Nanobody mutants against a YCII-related domain-containing protein from Nocardioides

The target is a YCII-related domain-containing protein from Nocardioides, and the binder is a nanobody. Residues are numbered sequentially along each chain as shown.

Target sequence: MNFLLLLGGPDHHDRWDALSKDERDQAHADFIAFEKALVERGTRLAGDAVGRPETARTIHTDGTVTEGPFAESVEQLGGFILIDVPTIDDATELADLLPKRFATEIRPCLEVKLS
Starting nanobody, the first template: QVQLVESGGGLVQAGGSLRLSCAVSGRTDAIAAYGWFRQAPGKEREFVAGIKTKDGSTYVADSAKGRFTISRDNAKNSVYLQMDSLKPEDTALYYCAAQLFNFKGDVVLERDYAYWGQGTQVTVSS

Backbone model:
């Protein structure tokens, strides 16, 4: 099954930029541990870090375009990882290896075909 | 569960050539990039050359540019470092390494490499 991991939290980009060298090194080690564990249980399909909220644009349902993200989240998105693992429990165990200073949302994908 | 085994090191005269091999096994489909690093006695480990698996792009450190070439053979699950015009300062323990993620395209930082071989010694005599 495919699961979308959304990494972020309150003031995510400012908190990330304020990390000490040791805190950055630990976060990097946590990502490596996640990567190694993921390879044993499934596949990474995609992933990237995303820009600060003010770099986003939103096209609203009435067709208007605003700068900034969806208005309904107070937490900032910092990055995403798309994975293929057997179950949501597997995805949760893997996500627990990611840096604890960030929140991680685990969302099952519906795998909708558009044609 | 990626394993890397280097071979092809040895003693060679200055101006000579040597080809290092890195045999890769396990989840090779999960690897985004390979790199060669080296560590001379009393020095920190440094990047030598890297290759991305997606498009085959290569990167070579300035100290090795024009002399060293990194390549892959997908059929043999092998990575090579061809070293030409060798100098005494190339004497080092050479490591093969693999990245699982390469989102920003950077192959030079050793901390981005998840798996490492044991190393193979290259000694260049004058």
């Amino acid at each position: 099954m495919n699961f979308l991991l959304l990494l972020g939290g309150p003031d995510h980009h400012d908190r990330w930029d304020a990390l000490s060298k040791d805190e950055r090194d630990q976060a990097h080690a946590d990502f490596i541990a996640f990567e190694k564990a993921l390879v044993e249980r499934g596949t990474r399909l995609a992933g990237d870090a995303v820009g600060r909220p003010e770099t986003a644009r939103t096209i609203h349902t009435d067709g208007t375009v605003t700068e900034g993200p969806f208005a309904e989240s107070v937490e900032q998105l910092g990055g995403f990882i798309l994975i293929d693992v057997p179950t949501i429990d597997d995805a949760t165990e893997l996500a627990d290896l990611l840096p604890k200073r960030f929140a991680t949302e685990i969302r099952p994908c519906l795998e909708v075909k558009l044609s | 569960q990626v394993q890397l085994v280097e071979s092809g090191g040895g003693l060679v005269q200055a101006g000579g050539s040597l080809r290092l091999s890195c045999a890769v096994s396990g989840r090779t489909d999960a690897i985004a990039a390979y790199g060669w690093f080296r560590q001379a006695p009393g020095k920190e480990r440094e990047f030598v050359a890297g290759i991305k698996t997606k498009d085959g792009s290569t990167y070579v450190a300035d100290s090795a540019k024009g002399r060293f070439t990194i390549s892959r053979d997908n059929a043999k699950n092998s990575v090579y470092l061809q070293m030409d015009s060798l100098k005494p300062e190339d004497t080092a323990l050479y490591y093969c390494a693999a990245q699982l993620f390469n989102f920003k395209g950077d192959v030079v930082l050793e901390r981005d490499y998840a798996y490492w071989g044991q190393g193979t010694q290259v000694t260049v005599s004058s």

Every structure and every change in binding described here was computed; nothing was measured in the laboratory.

1. The first mutant carried p.Leu100Tyr, in the binder's CDR3. The grip of the p.Leu100Tyr variant on the target was predicted to loosen, and by a large margin. In the template, Leu100 rested against Glu35 and Val39 on a helical part of the target. With tyrosine there, the model no longer placed the interface reliably, so the new contacts cannot be read. A likely reason is that tyrosine is larger than leucine and brings a polar hydroxyl to a spot that a compact, greasy side chain had filled. The starting design remained the template.

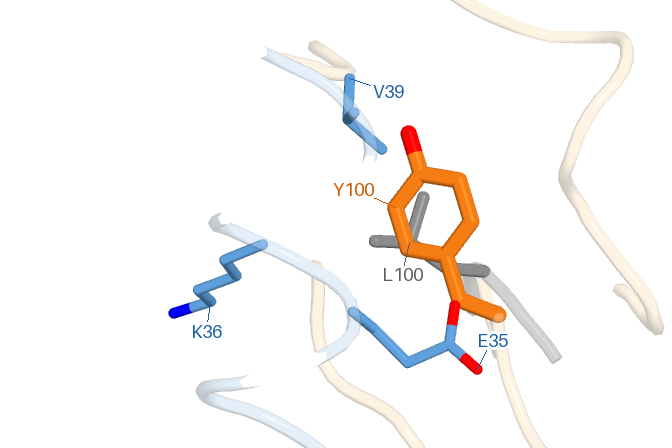
Close-up of p.Leu100Tyr, with the old side chain in gray, the new one in orange and target residues Glu35, Lys36 and Val39 in blue. The close-ups each come from a single predicted structure, whose polar contacts are dashed; the text goes by what most predictions agree on, which may be fewer bonds.

2. The next mutant carried p.Arg27Ala, in the binder's CDR1. The p.Arg27Ala variant showed much poorer binding in the prediction. The side chain of Arg27 had hydrogen-bonded to the target's backbone at Val39 and Gly42 while also lying against Val39. Alanine has no group that could make those hydrogen bonds and little surface to cover Val39, which probably accounts for the loss. The mutant's own pose was too uncertain to show what replaced them. The template was unchanged.

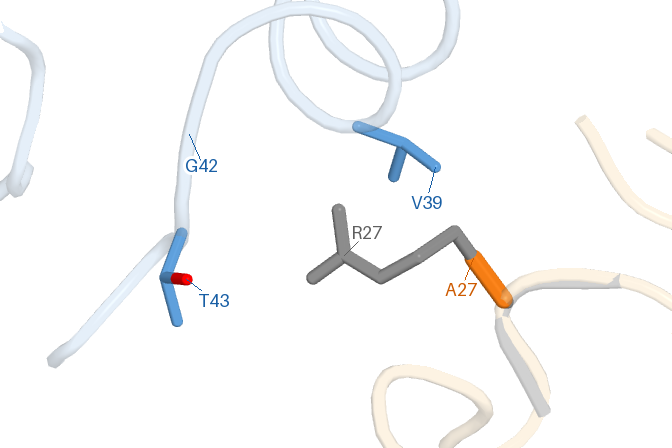
Close-up of p.Arg27Ala, with the variant laid onto the earlier design's pose, beside target residues Val39, Gly42 and Thr43.

3. The same CDR1 position then received p.Arg27Leu, again on the starting design. Here's the takeaway for p.Arg27Leu: binding was predicted to deteriorate, once more by a wide margin. Leucine keeps a fair amount of nonpolar surface that could in principle cover the target's Val39, but it cannot replace arginine's hydrogen bonds to the backbone of Val39 and Gly42. That missing polar contact is the probable cause, although the model offered no dependable pose in which to check it. The starting design stayed in place.

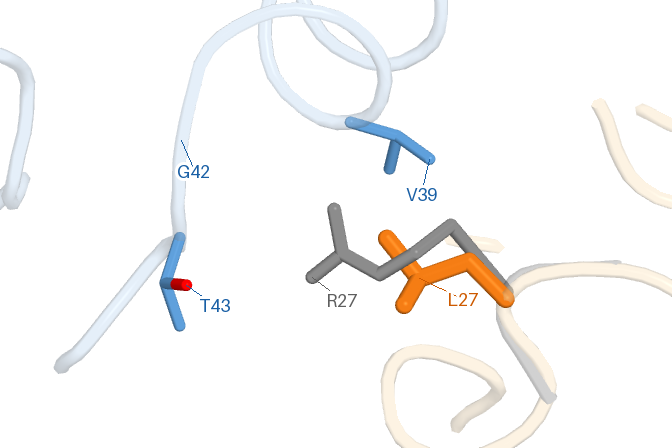
Close-up of p.Arg27Leu, with the variant laid onto the earlier design's pose, beside target residues Val39, Gly42 and Thr43.

4. This mutant carried p.Ala114Val, late in the binder's CDR3. For binding to the target, p.Ala114Val was predicted to be harmful, and the effect was large. Ala114 had sat against the target's Ile32 and Lys36, and its backbone had hydrogen-bonded to Lys36. Valine is also nonpolar, so polarity is not the obvious problem; its extra bulk may be, if there was little room around alanine. The interface could not be modelled with confidence, so whether the backbone hydrogen bond survived is unknown. The template did not change.

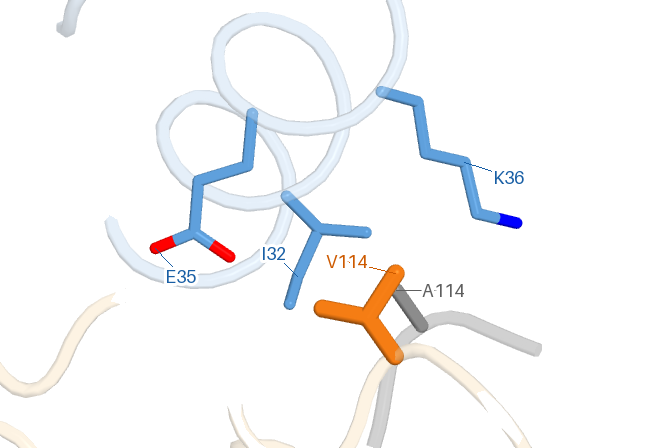
Close-up of p.Ala114Val beside target residues Ile32, Glu35 and Lys36.

5. The neighboring CDR3 residue was changed next, with p.Tyr115Asp. Honestly, the p.Tyr115Asp mutant looked like a step backward, with a large predicted loss. Tyr115 had laid its ring against the target's Lys36. An aspartate might be expected to attract the positive charge of that lysine, yet any such attraction did not rescue the design. Aspartate is much smaller and has no ring, so lost contact surface is a reasonable explanation. The pose was again too unsure to trace in detail, and the starting design was kept.

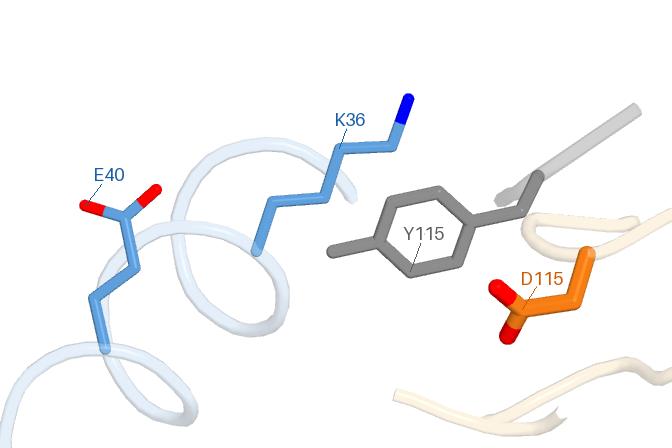
Close-up of p.Tyr115Asp beside target residues Lys36 and Glu40.

6. The mutant here carried p.Phe101Pro, in the binder's CDR3. The grip of the p.Phe101Pro variant on the target was predicted to tighten, a clear gain. Phe101 had rested on the target's Glu35 and Arg44; proline kept only the contact with Arg44. Elsewhere in the loop, the binder's Phe103 picked up the target's Phe31 and Ile81. One plausible reading is that these new contacts between nonpolar side chains outweighed the contact lost at Glu35. The p.Phe101Pro mutant became the new template.

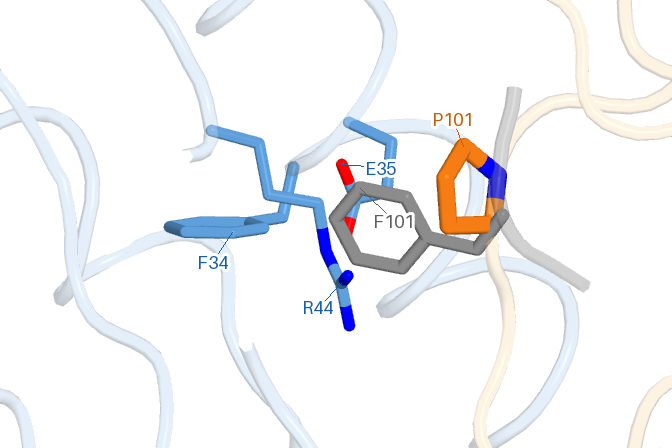
Close-up of p.Phe101Pro beside target residues Phe34, Glu35 and Arg44.

7. Onto that template went p.Lys104Phe, also in CDR3. The p.Lys104Phe variant showed better binding in the prediction, again a clear step. Lys104 had touched only Trp16 of the target. Phenylalanine kept Trp16 and added His28 and Phe31, so one side chain now met three aromatic residues. An uncharged aromatic ring probably suits that surface better than lysine's charged, flexible chain. This mutation was carried forward, and the template now held p.Phe101Pro/p.Lys104Phe.

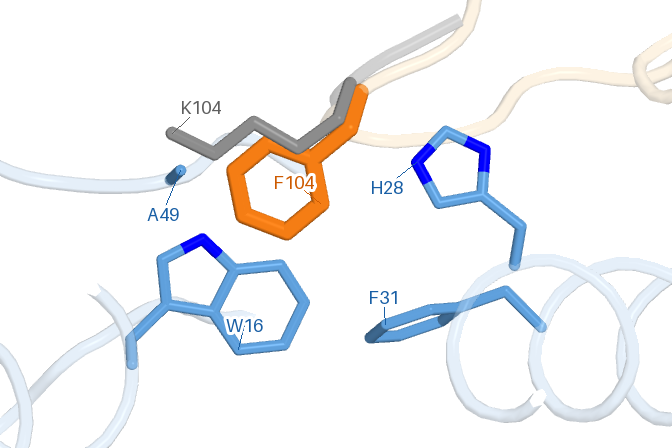
Close-up of p.Lys104Phe beside target residues Trp16, His28, Phe31 and Ala49.

8. The following mutant carried p.Leu109Arg, further along CDR3. Here's the takeaway for p.Leu109Arg: binding was predicted to hold roughly steady. Leu109 had made no lasting contact with the target, whereas the new arginine formed a salt bridge with Asp25 and a hydrogen bond with His28. On paper that is a gain, but the binder's Arg111 already paired with Asp25 in the template. A second positive charge directed at the same acid may therefore have added little. The mutation was not adopted.

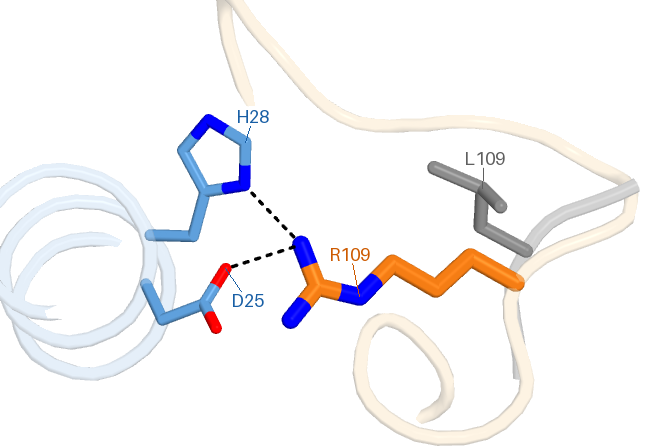
Close-up of p.Leu109Arg beside target residues Asp25 and His28.

9. Arg111 itself was changed next, with p.Arg111Ser in CDR3. For binding to the target, p.Arg111Ser was predicted to be harmful, a plain loss rather than a drastic one. Arg111 had formed a salt bridge with the target's Asp25 and lain against His28. Serine made neither contact and only grazed Ile32. It is short and uncharged, so the loss of the charge pair with Asp25 is the likeliest explanation. The template remained p.Phe101Pro/p.Lys104Phe.

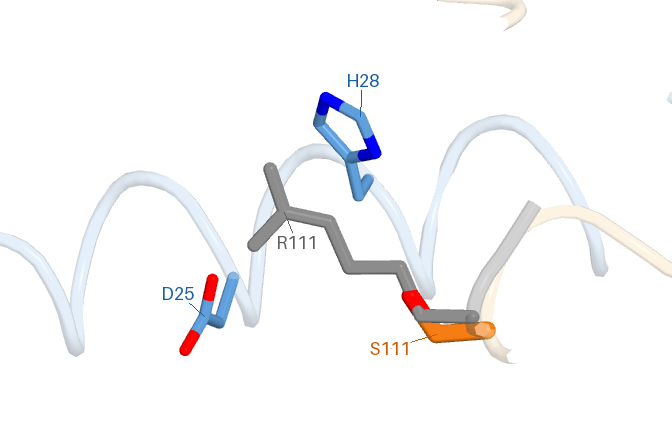
Close-up of p.Arg111Ser beside target residues Asp25 and His28.

10. The next mutant carried p.Asn102Ile, in the middle of CDR3. Honestly, the p.Asn102Ile mutant looked like an improvement, and a clear one by prediction. Asn102 had only skimmed the target's His28, Phe31 and Ile32; isoleucine settled firmly against all three. Arg111 also gained packing against Asp25, while Phe103 lost its contact with Gly47 and Phe104 lost Phe31. The gain probably reflects a nonpolar side chain meeting the nonpolar surfaces of Phe31 and Ile32. The template now held p.Phe101Pro/p.Asn102Ile/p.Lys104Phe.

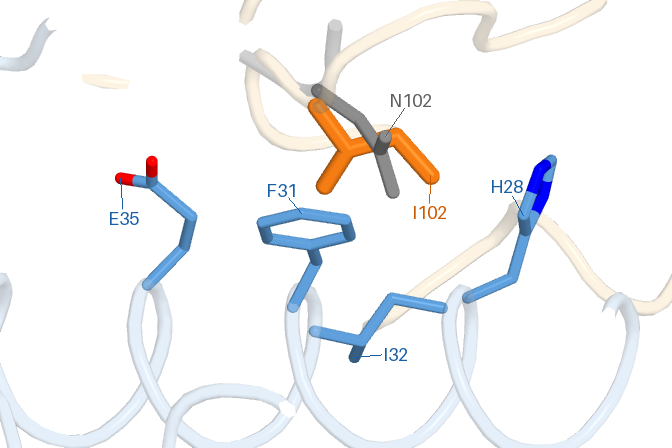
Close-up of p.Asn102Ile beside target residues His28, Phe31, Ile32 and Glu35.

11. The same position was changed again, this time with p.Ile102Asp. The grip of the p.Ile102Asp variant on the target was predicted to loosen, and the drop was large. Aspartate fell back to glancing contact with His28, Phe31 and Ile32. Phe103 regained Gly47, and Phe104 gained His28 and Phe31 but lost Ala49. The backbone hydrogen bond from Gln1 to Glu40 disappeared, as did Arg111's packing on Asp25. A negative charge is probably poorly matched to the nonpolar surface of Phe31 and Ile32. Isoleucine stayed in the template.

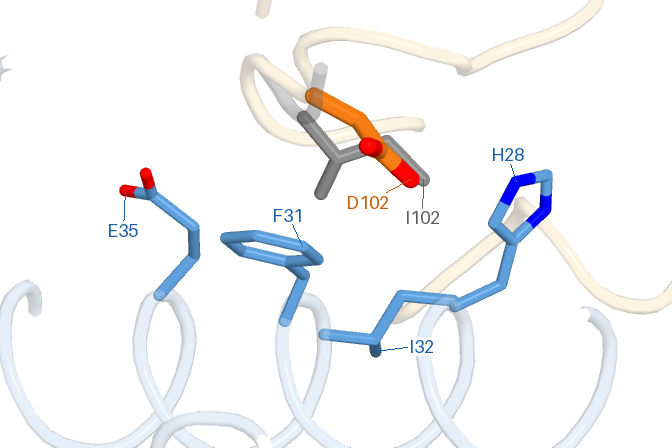
Close-up of p.Ile102Asp beside target residues His28, Phe31, Ile32 and Glu35.

12. Attention returned to CDR1 with p.Arg27Ile, now on the improved template. The p.Arg27Ile variant showed much poorer binding in the prediction. This time the contacts could be read: isoleucine still covered the target's Val39, but the hydrogen bonds to the backbone of Val39 and Gly42 were gone. Gln1 also lost its packing on Glu40, Leu100 its contact with Val39 and Arg111 its contact with His28. Since nonpolar contact with Val39 survived, the missing hydrogen bonds are the more likely root of the loss, in keeping with the alanine and leucine mutants. Arg27 was kept.

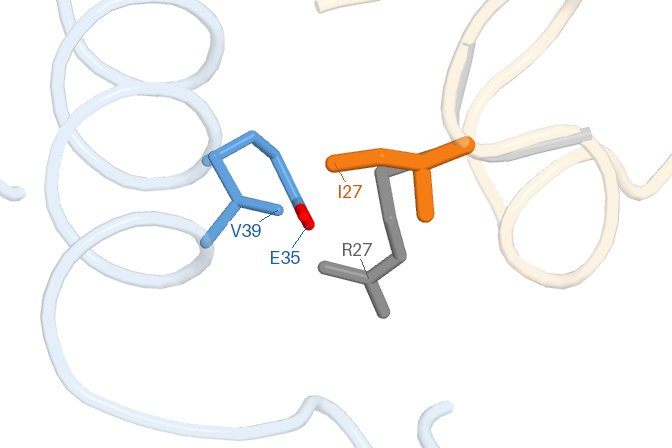
Close-up of p.Arg27Ile, with the old binder laid onto the new pose, beside target residues Glu35 and Val39.

13. This mutant carried p.Phe103Trp, in CDR3. Here's the takeaway for p.Phe103Trp: binding was predicted to stay about the same. Phe103 had rested against the target's Phe31, Asp48, Ala49 and Ile81. The larger tryptophan kept all four and also reached Leu7, Gly78, Gly79, Phe80 and the target's own Phe102. So much added contact might have been expected to help, and the contacts alone do not explain why it did not. The template kept phenylalanine.

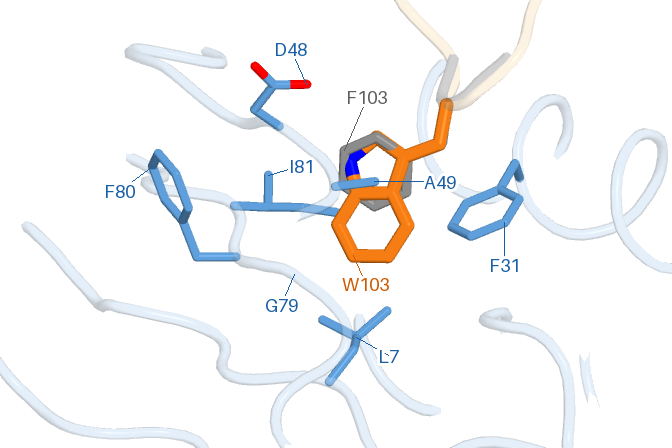
Close-up of p.Phe103Trp beside target residues Leu7, Phe31, Asp48, Ala49, Gly79, Phe80 and Ile81.

14. The neighboring residue was changed with p.Phe104Asn. For binding to the target, p.Phe104Asn was predicted to be harmful, by a plain margin. Phe104 had packed against Trp16 and Ala49 of the target; asparagine merely brushed Trp16 and His28. Arg111 lost its packing on His28 as well. Asparagine is smaller, polar and without a ring, so it probably covers this patch less well. The result agrees with the earlier gain when phenylalanine replaced lysine here. The template was retained.

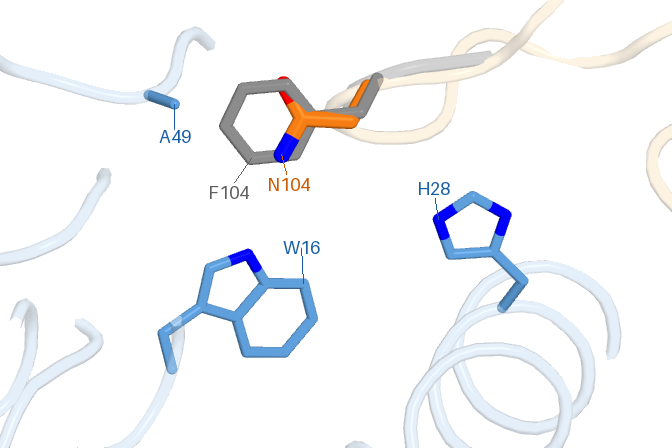
Close-up of p.Phe104Asn beside target residues Trp16, His28 and Ala49.

15. The next mutant carried p.Asp112Ser, near the end of CDR3. Honestly, the p.Asp112Ser mutant looked like a step backward, with a plain predicted loss. Asp112 had hydrogen-bonded to the target's His28, and serine still did, so the listed contacts do not account for the result. The clearest chemical difference is that serine lacks aspartate's negative charge, which may have mattered beside a histidine. That remains a tentative reading. Asp112 stayed in the template.

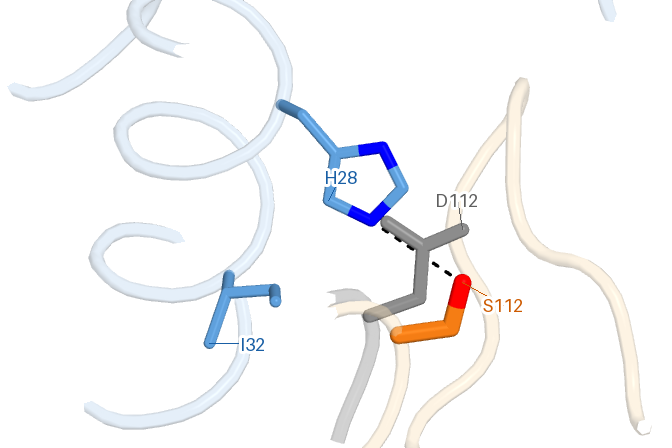
Close-up of p.Asp112Ser beside target residues His28 and Ile32.

16. Position 115 was then revisited with p.Tyr115Trp. The grip of the p.Tyr115Trp variant on the target was predicted to loosen, though less severely than with aspartate on the earlier template. Tryptophan kept the contact with the target's Lys36 and added Val39, but the binder's Leu100 lost its own contact with Val39. The larger ring may have displaced leucine from that shared surface. The template kept Tyr115.

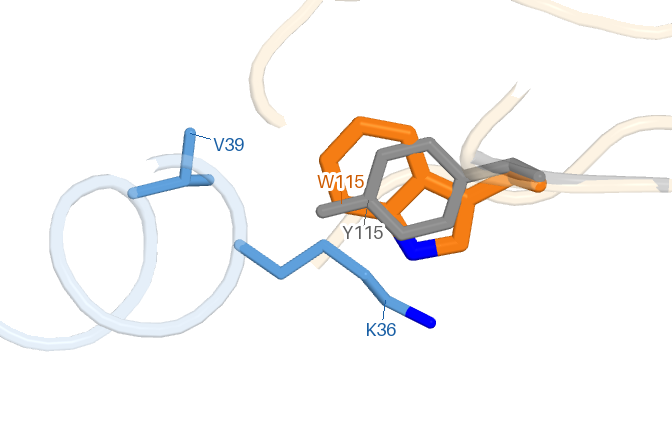
Close-up of p.Tyr115Trp beside target residues Lys36 and Val39.

The best design overall was therefore the starting nanobody with p.Phe101Pro/p.Asn102Ile/p.Lys104Phe. It was predicted to bind far better than the start, and its interface was modelled with confidence.

Final nanobody: QVQLVESGGGLVQAGGSLRLSCAVSGRTDAIAAYGWFRQAPGKEREFVAGIKTKDGSTYVADSAKGRFTISRDNAKNSVYLQMDSLKPEDTALYYCAAQLPIFFGDVVLERDYAYWGQGTQVTVSS

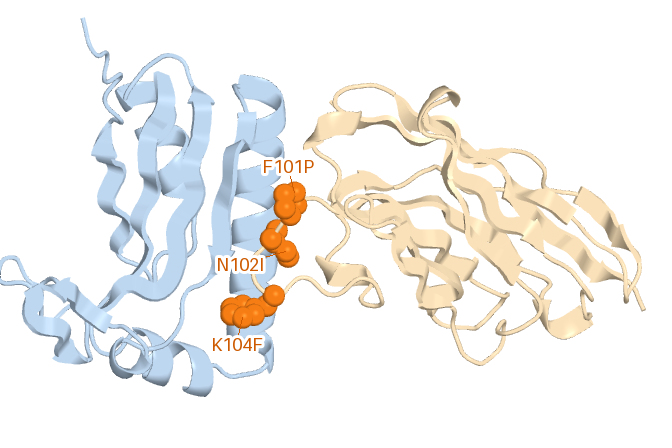
The whole final complex, with the target in pale blue, the binder in pale orange and the side chains that differ from the start as orange spheres.

What this target wants from a binder, as far as the predictions show, is a nonpolar CDR3 center flanked by a few specific polar contacts. At position 102, they favor isoleucine against the target's His28, Phe31 and Ile32; asparagine was weaker and aspartate much worse. At 104, they favor phenylalanine against Trp16 and Ala49 over lysine or asparagine. Phenylalanine at 103 is enough, since the larger tryptophan brought no predicted gain. Proline at 101 was favored over phenylalanine, though why is less certain because Phe103's contacts changed with it.

Around that center, the predictions favor keeping Arg27, whose hydrogen bonds to the target's backbone at Val39 and Gly42 were not replaced by alanine, leucine or isoleucine. They also favor Arg111 to pair with Asp25, with no clear benefit from a second arginine at 109. Asp112 is best left alone, although its advantage over serine is not explained by contacts. Near Val39 and Lys36, the favored side chains are leucine at 100, alanine at 114 and tyrosine at 115. The changes to avoid are tyrosine at 100, valine at 114, and either aspartate or tryptophan at 115.